# Side-chain substitutions in a minibinder against a bacterial lysozyme

A lone tryptophan stands out in this site on a bacterial lysozyme, among small alanines and glycines, several asparagines and a few charged residues. All structures and outcomes here are computed predictions, untested by experiment.

Target sequence: MTNNLTIDDAGRAFITHEEGEVLHEYKCAAGVDTIGVGHTQGVFDGEVITESQSQAFLSADLSHFEAAVNRMVTVPLNQHQFNALVSFAFNLGEGALQKSSLLKLINANVKDPAELTAHFTMWDNVNGKPNASILARRNREAALFLSN

Starting binder sequence: MTVKEFKKLMKAIKEEELTNYHLYRIVKRLLLKAIKELPEGEGKKEVEEIVEELEKKFGDGEDDEDELNKSIDEAEEKVIEILKKYE

The 87-residue binder meets the target's Ala29–Ala30 loop with its first two helices and rests Tyr21 against target Phe65, Leu92 and Gly93. Substitutions are always in the binder, and each variant is compared with the working design, the best up to that point.

## Ile13Val, Tyr21Leu and Gly61Trp

With valine in place of Ile13, leucine in place of Tyr21 and tryptophan in place of Gly61, the variant is expected to be a weaker binder. It cannot be placed reliably on the target. Losing the aromatic ring, shortening the contact with target Ala29 and Ala30, or crowding the glycine's position near target Gly93 could each be responsible.

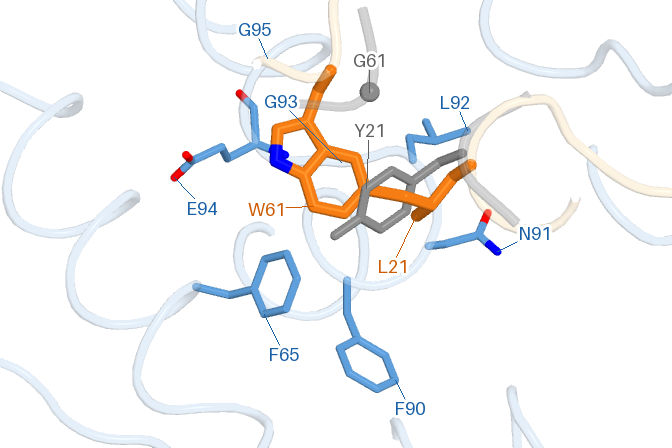
Tyr21Leu and Gly61Trp are overlaid on the earlier pose near target Phe65, Leu92 and Gly93, with old side chains gray, new ones orange and target residues blue. These views use one predicted model apiece and draw its polar contacts as dashes; only those that persist from model to model count as bonds in the text.

## His22Val and Ile26Gln

Valine in place of His22 and glutamine in place of Ile26 are expected to give a much stronger binder, and both enter the working design. The contacts do not explain the gain. Position 22 only grazes the target before and after, Gln26 gives up isoleucine's packing against target Ala30, and binder Arg29 leaves target Val32.

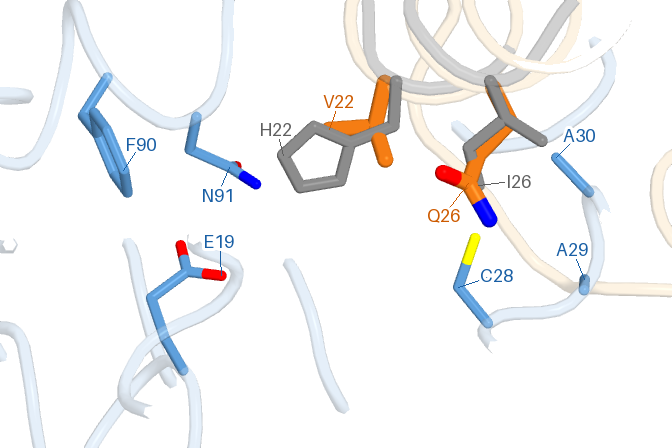
Ile26Gln and His22Val appear with target Glu19, Ala29, Ala30, Phe90 and Asn91.

## Leu18Trp, Arg29Tyr and Leu30Val

Tryptophan in place of Leu18, tyrosine in place of Arg29 and valine in place of Leu30 yield a much weaker predicted binder, with no dependable pose. Previously, Arg29 hydrogen-bonds to the backbone of target Gly38, and Leu30 lies against target Ala30. The rings may be too bulky, and valine generally suits helices less well than leucine.

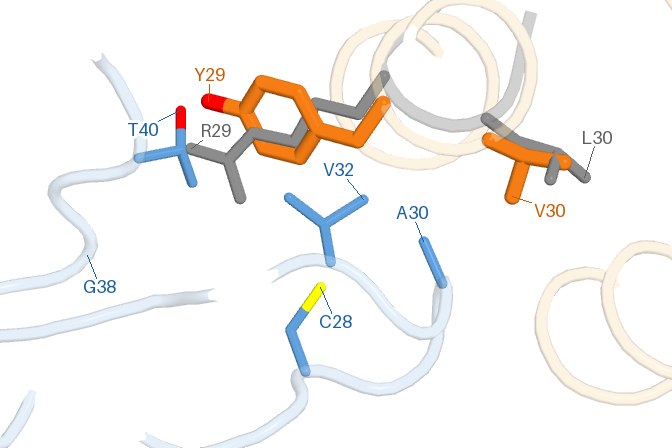
Arg29Tyr and Leu30Val are shown with target Ala30, Val32, Gly38 and Thr40.

## Arg25Asp and Glu65His

This variant has aspartate in place of Arg25 and histidine in place of Glu65, and is expected to bind more weakly. Glu65 hydrogen-bonds to the backbone of target Asn127 and Gly128, whereas histidine bonds only to Asn127. Position 25 also loses its faint contact with target Phe90. These losses may outweigh new backbone bonds to target Ala30 and Ala96.

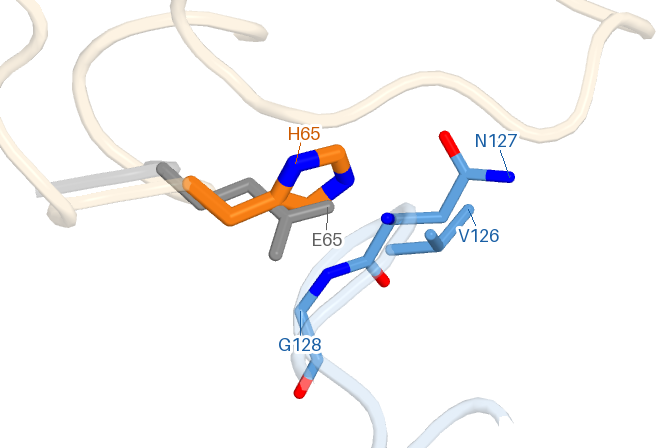
Glu65His is drawn beside target Val126, Asn127 and Gly128.

## Leu9Asp, Leu30Arg and Asp63Glu

Aspartate in place of Leu9, arginine in place of Leu30 and glutamate in place of Asp63 weaken predicted binding. Both leucines cover target Ala30, whose methyl group offers a charge no partner. The pose shifts, the first helix loses its hold on target Ala29 and Ala30, and position 63 leaves target Trp123. The added charges are a plausible cause.

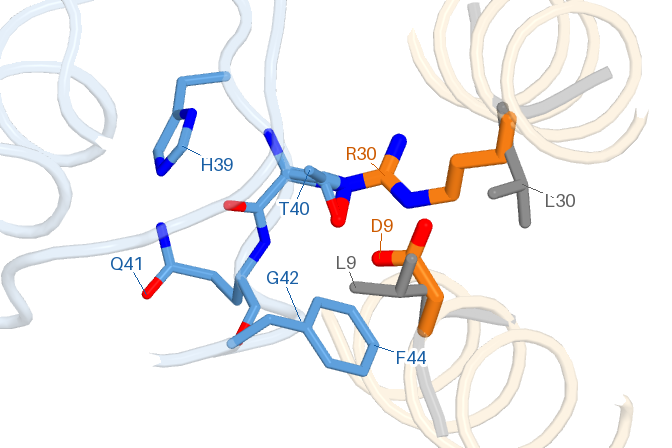
Leu9Asp and Leu30Arg appear near target Thr40 and Gly42, with the old binder overlaid on the new pose.

## Leu9His and Val22Arg

With histidine in place of Leu9 and arginine in place of Val22, a much stronger binder is expected, and it becomes the working design. His9 keeps the packing against target Ala30 and adds a hydrogen bond to the backbone of Ala29. Where valine only brushes target Asn91, Arg22 forms a salt bridge with target Glu19 and bonds to the backbone of Phe90. These polar contacts apparently outweigh the nearby positive charge of target Arg137 and lost packing against Ile134 and Trp123, though neither substitution can be credited alone.

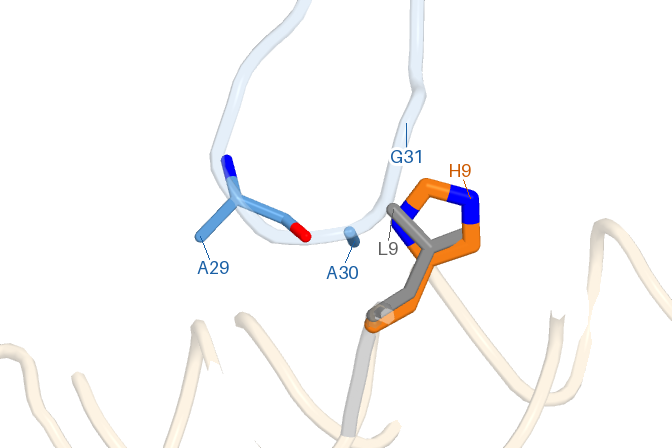
Leu9His is shown with target Ala29, Ala30 and Gly31.

## Leu18Val, Lys33Trp and Asp63Met

Valine in place of Leu18, tryptophan in place of Lys33 and methionine in place of Asp63 are expected to make a much weaker binder. Tryptophan covers target Gly31 and Val32 as lysine does, but binder His9 loses its hydrogen bond, perhaps disturbed by the ring. Light contacts with target Asn127 and Trp123 also disappear.

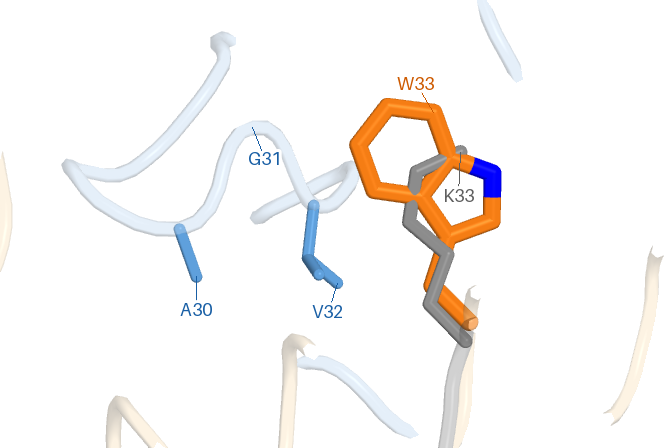
Lys33Trp appears beside target Ala30, Gly31 and Val32.

## Leu18Ile and Lys33Met

With isoleucine in place of Leu18 and methionine in place of Lys33, expected binding is weaker. Methionine preserves the packing against target Gly31 and Val32, and position 18 loses only a glancing contact with target Asn127. The contacts explain little, although the binder's loop may dislike a side chain that branches next to the backbone.

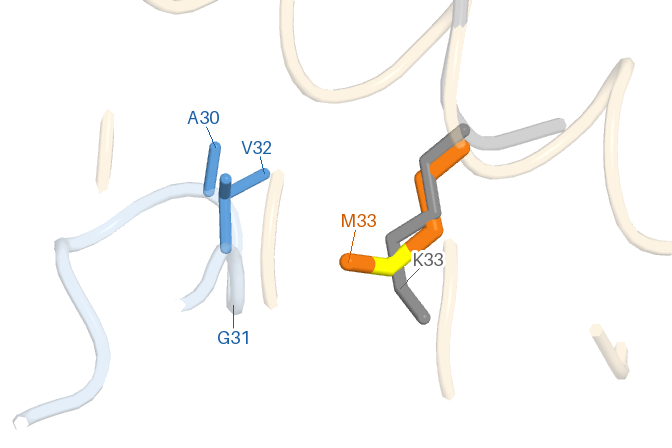
Lys33Met is drawn with target Ala30, Gly31 and Val32.

## Thr19Ser, Leu30Met and Asp63Glu

A variant with serine in place of Thr19, methionine in place of Leu30 and glutamate in place of Asp63 is expected to be a much weaker binder. Serine retains the hydrogen bond to the backbone of target Asn91 but loses the packing against Leu92. Met30 still meets target Ala30 and Glu63 reaches target Trp123, so threonine's missing methyl group is the likeliest suspect.

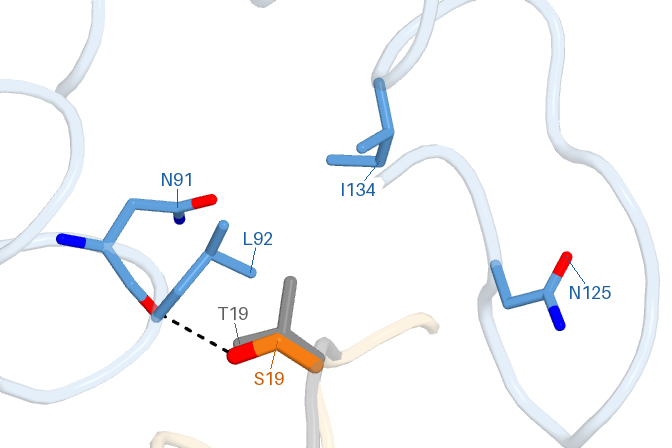
Thr19Ser is shown among target Asn91, Leu92, Asn125 and Ile134.

## Lys33Leu and Val47Ile

Leucine in place of Lys33 and isoleucine in place of Val47 leave predicted binding about the same, and neither is kept. Leucine takes over the contact with target Gly31 and Val32, while position 47 stays outside the interface. Lysine's charge thus seems dispensable, which casts more suspicion on position 18 in the Leu18Ile, Lys33Met variant.

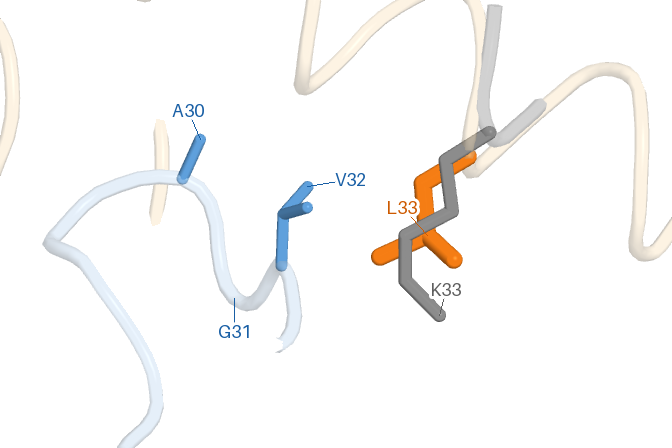
Lys33Leu appears with target Ala30, Gly31 and Val32.

## Ile13Met, Arg22Trp and Asp60Asn

With methionine in place of Ile13, tryptophan in place of Arg22 and asparagine in place of Asp60, the prediction is a weaker binder. Met13 preserves its packing, and Asn60 keeps the backbone bonds to target Glu94 and Gly95 while removing a charge repulsion. Trp22 still bonds to target Phe90 and adds packing, but cannot form the salt bridge with target Glu19, probably the main cost.

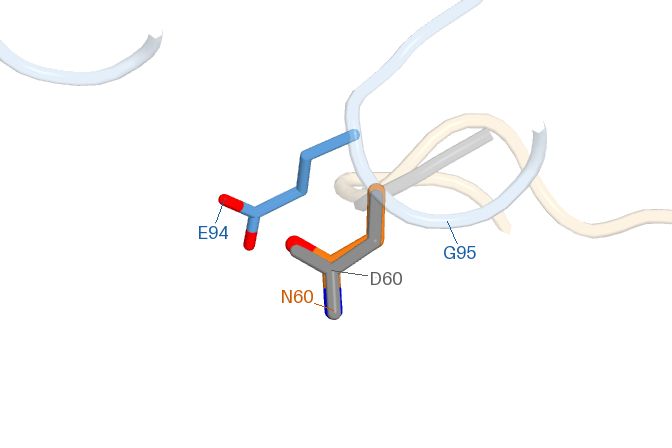
Asp60Asn is drawn beside target Glu94 and Gly95.

## Tyr21Gln, Leu30Ile and Asp60Glu

Glutamine in place of Tyr21, isoleucine in place of Leu30 and glutamate in place of Asp60 sharply weaken expected binding. No reliable pose emerges, as in the other variant lacking Tyr21. Its ring may anchor the binder against hydrophobic target Phe65 and Leu92, although both variants carry other substitutions.

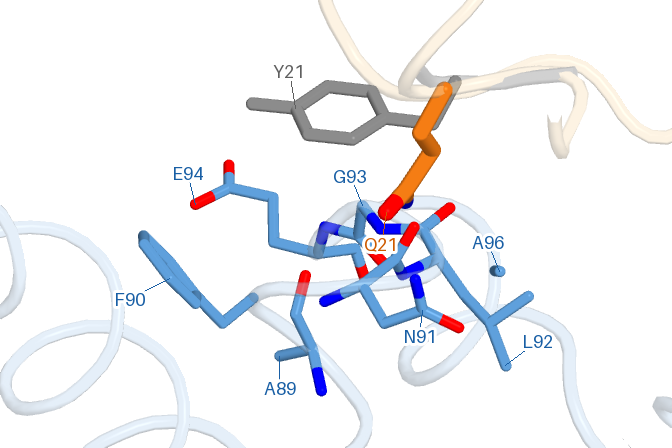
Tyr21Gln is overlaid on the earlier pose near target Phe90, Asn91, Leu92 and Gly93.

## Arg29Leu, Glu62Ser and Glu65Ser

With leucine in place of Arg29 and serine in place of both Glu62 and Glu65, the variant is expected to be a stronger binder and becomes the working design. Leu29 trades contacts with target Gly38 and Thr40 for hydrophobic packing against Val32. Ser62 drops a salt bridge to target Lys99, while Ser65 preserves the contacts with target Asn127 and Gly128. Packing also appears against target Trp123, Val126 and Ile134, so the gain may reflect a better overall fit.

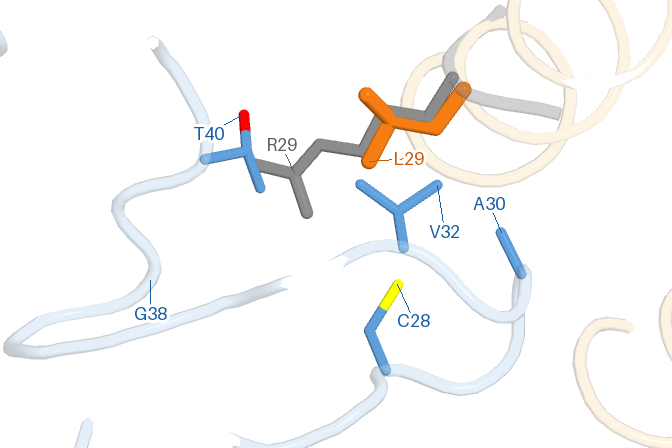
Arg29Leu is shown with target Val32, Gly38 and Thr40.

## Ala12Thr and Ser65Gly

Threonine in place of Ala12 and glycine in place of Ser65 make little difference to expected binding and are not retained. Threonine meets target Ala29 as alanine does. Contacts with target Asn127, Gly128 and Trp123 are lost, suggesting that they matter little or that new packing of binder Ser62 against target Gly95 compensates.

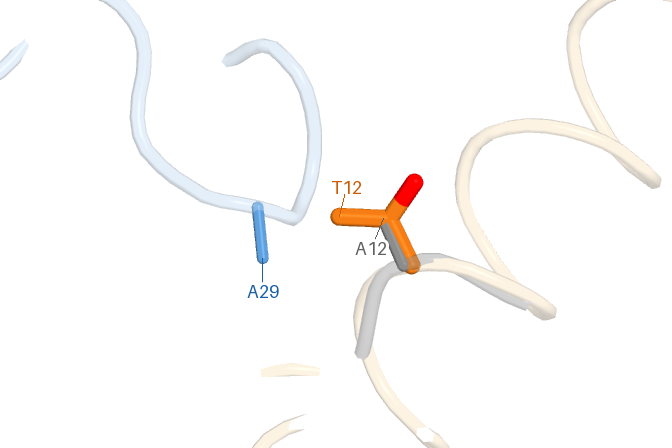
Ala12Thr appears next to target Ala29.

## Gln26Asp and Asp63Gly

With aspartate in place of Gln26 and glycine in place of Asp63, predicted binding holds roughly level, and the working design stands. Position 26 remains at the fringe of target Ala30. Glycine gives up the packing against target Trp123, possibly offset by binder Ser62 settling against target Gly95 and Lys99.

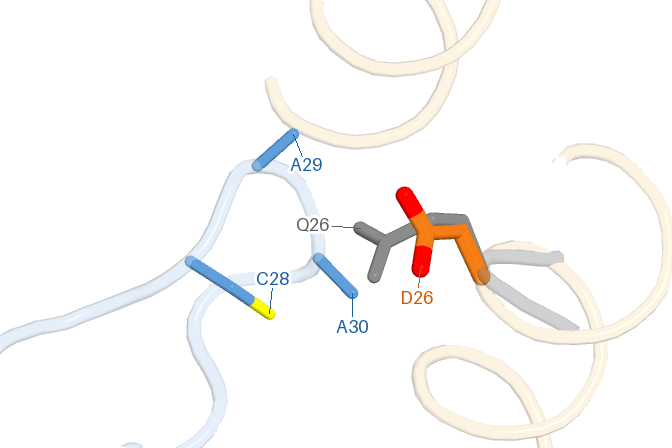
Gln26Asp is drawn with target Cys28, Ala29 and Ala30.

## Glu17Lys and Asp60Arg

Lysine in place of Glu17 and arginine in place of Asp60 are expected to give a comparable binder and are not adopted. Arg60 keeps the backbone bonds, turns repulsion from target Glu94 into a salt bridge and hydrogen-bonds to target Gln98. Lys17 loses the packing against target Val126 and the bond to Asn131. The effects may cancel, or both may be small.

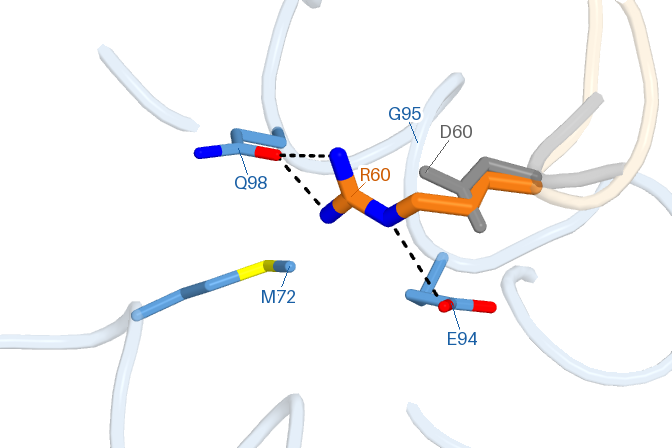
Asp60Arg is shown with target Glu94, Gly95 and Gln98.

## What this target wants from a binder

The best design carries His9, Arg22, Gln26, Leu29, Ser62 and Ser65. Its interface is modelled with confidence, and it is expected to be a much stronger binder than the start.

Final binder sequence: MTVKEFKKHMKAIKEEELTNYRLYRQVKLLLLKAIKELPEGEGKKEVEEIVEELEKKFGDGSDDSDELNKSIDEAEEKVIEILKKYE

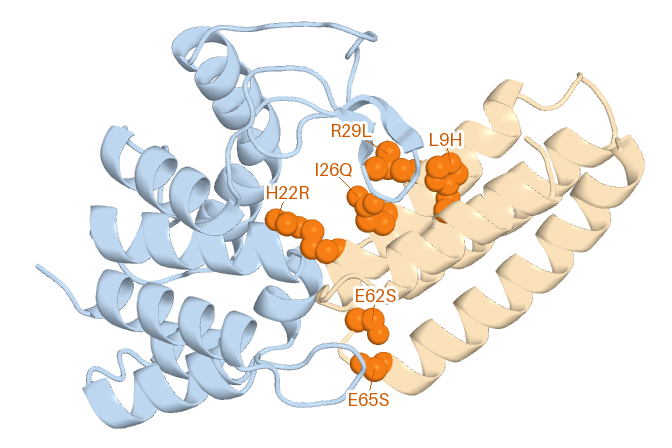
The whole final complex shows the target in pale blue and the binder in pale orange, with side chains that differ from the start as orange spheres.

Because substitutions come in groups, preferences at single positions remain inferences. Around target Phe90 to Gly93, the predictions favor an aromatic ring at binder position 21, threonine at 19 for both hydrogen bonding and packing, and arginine at 22 to reach target Glu19.

Along target Ala29 to Val32, they favor histidine at binder position 9 and nonpolar packing from Ile13, Leu29 and Leu30, with lysine or leucine at 33. Binder position 60 bonds through its backbone as aspartate, asparagine or arginine, and small side chains appear sufficient at 62, 63 and 65.

The predictions disfavor variants that replace Tyr21, trim Thr19, remove the Arg22 salt bridge, exchange Leu18 for a bulkier or β-branched residue, or put charges at both 9 and 30 against the target's alanine loop.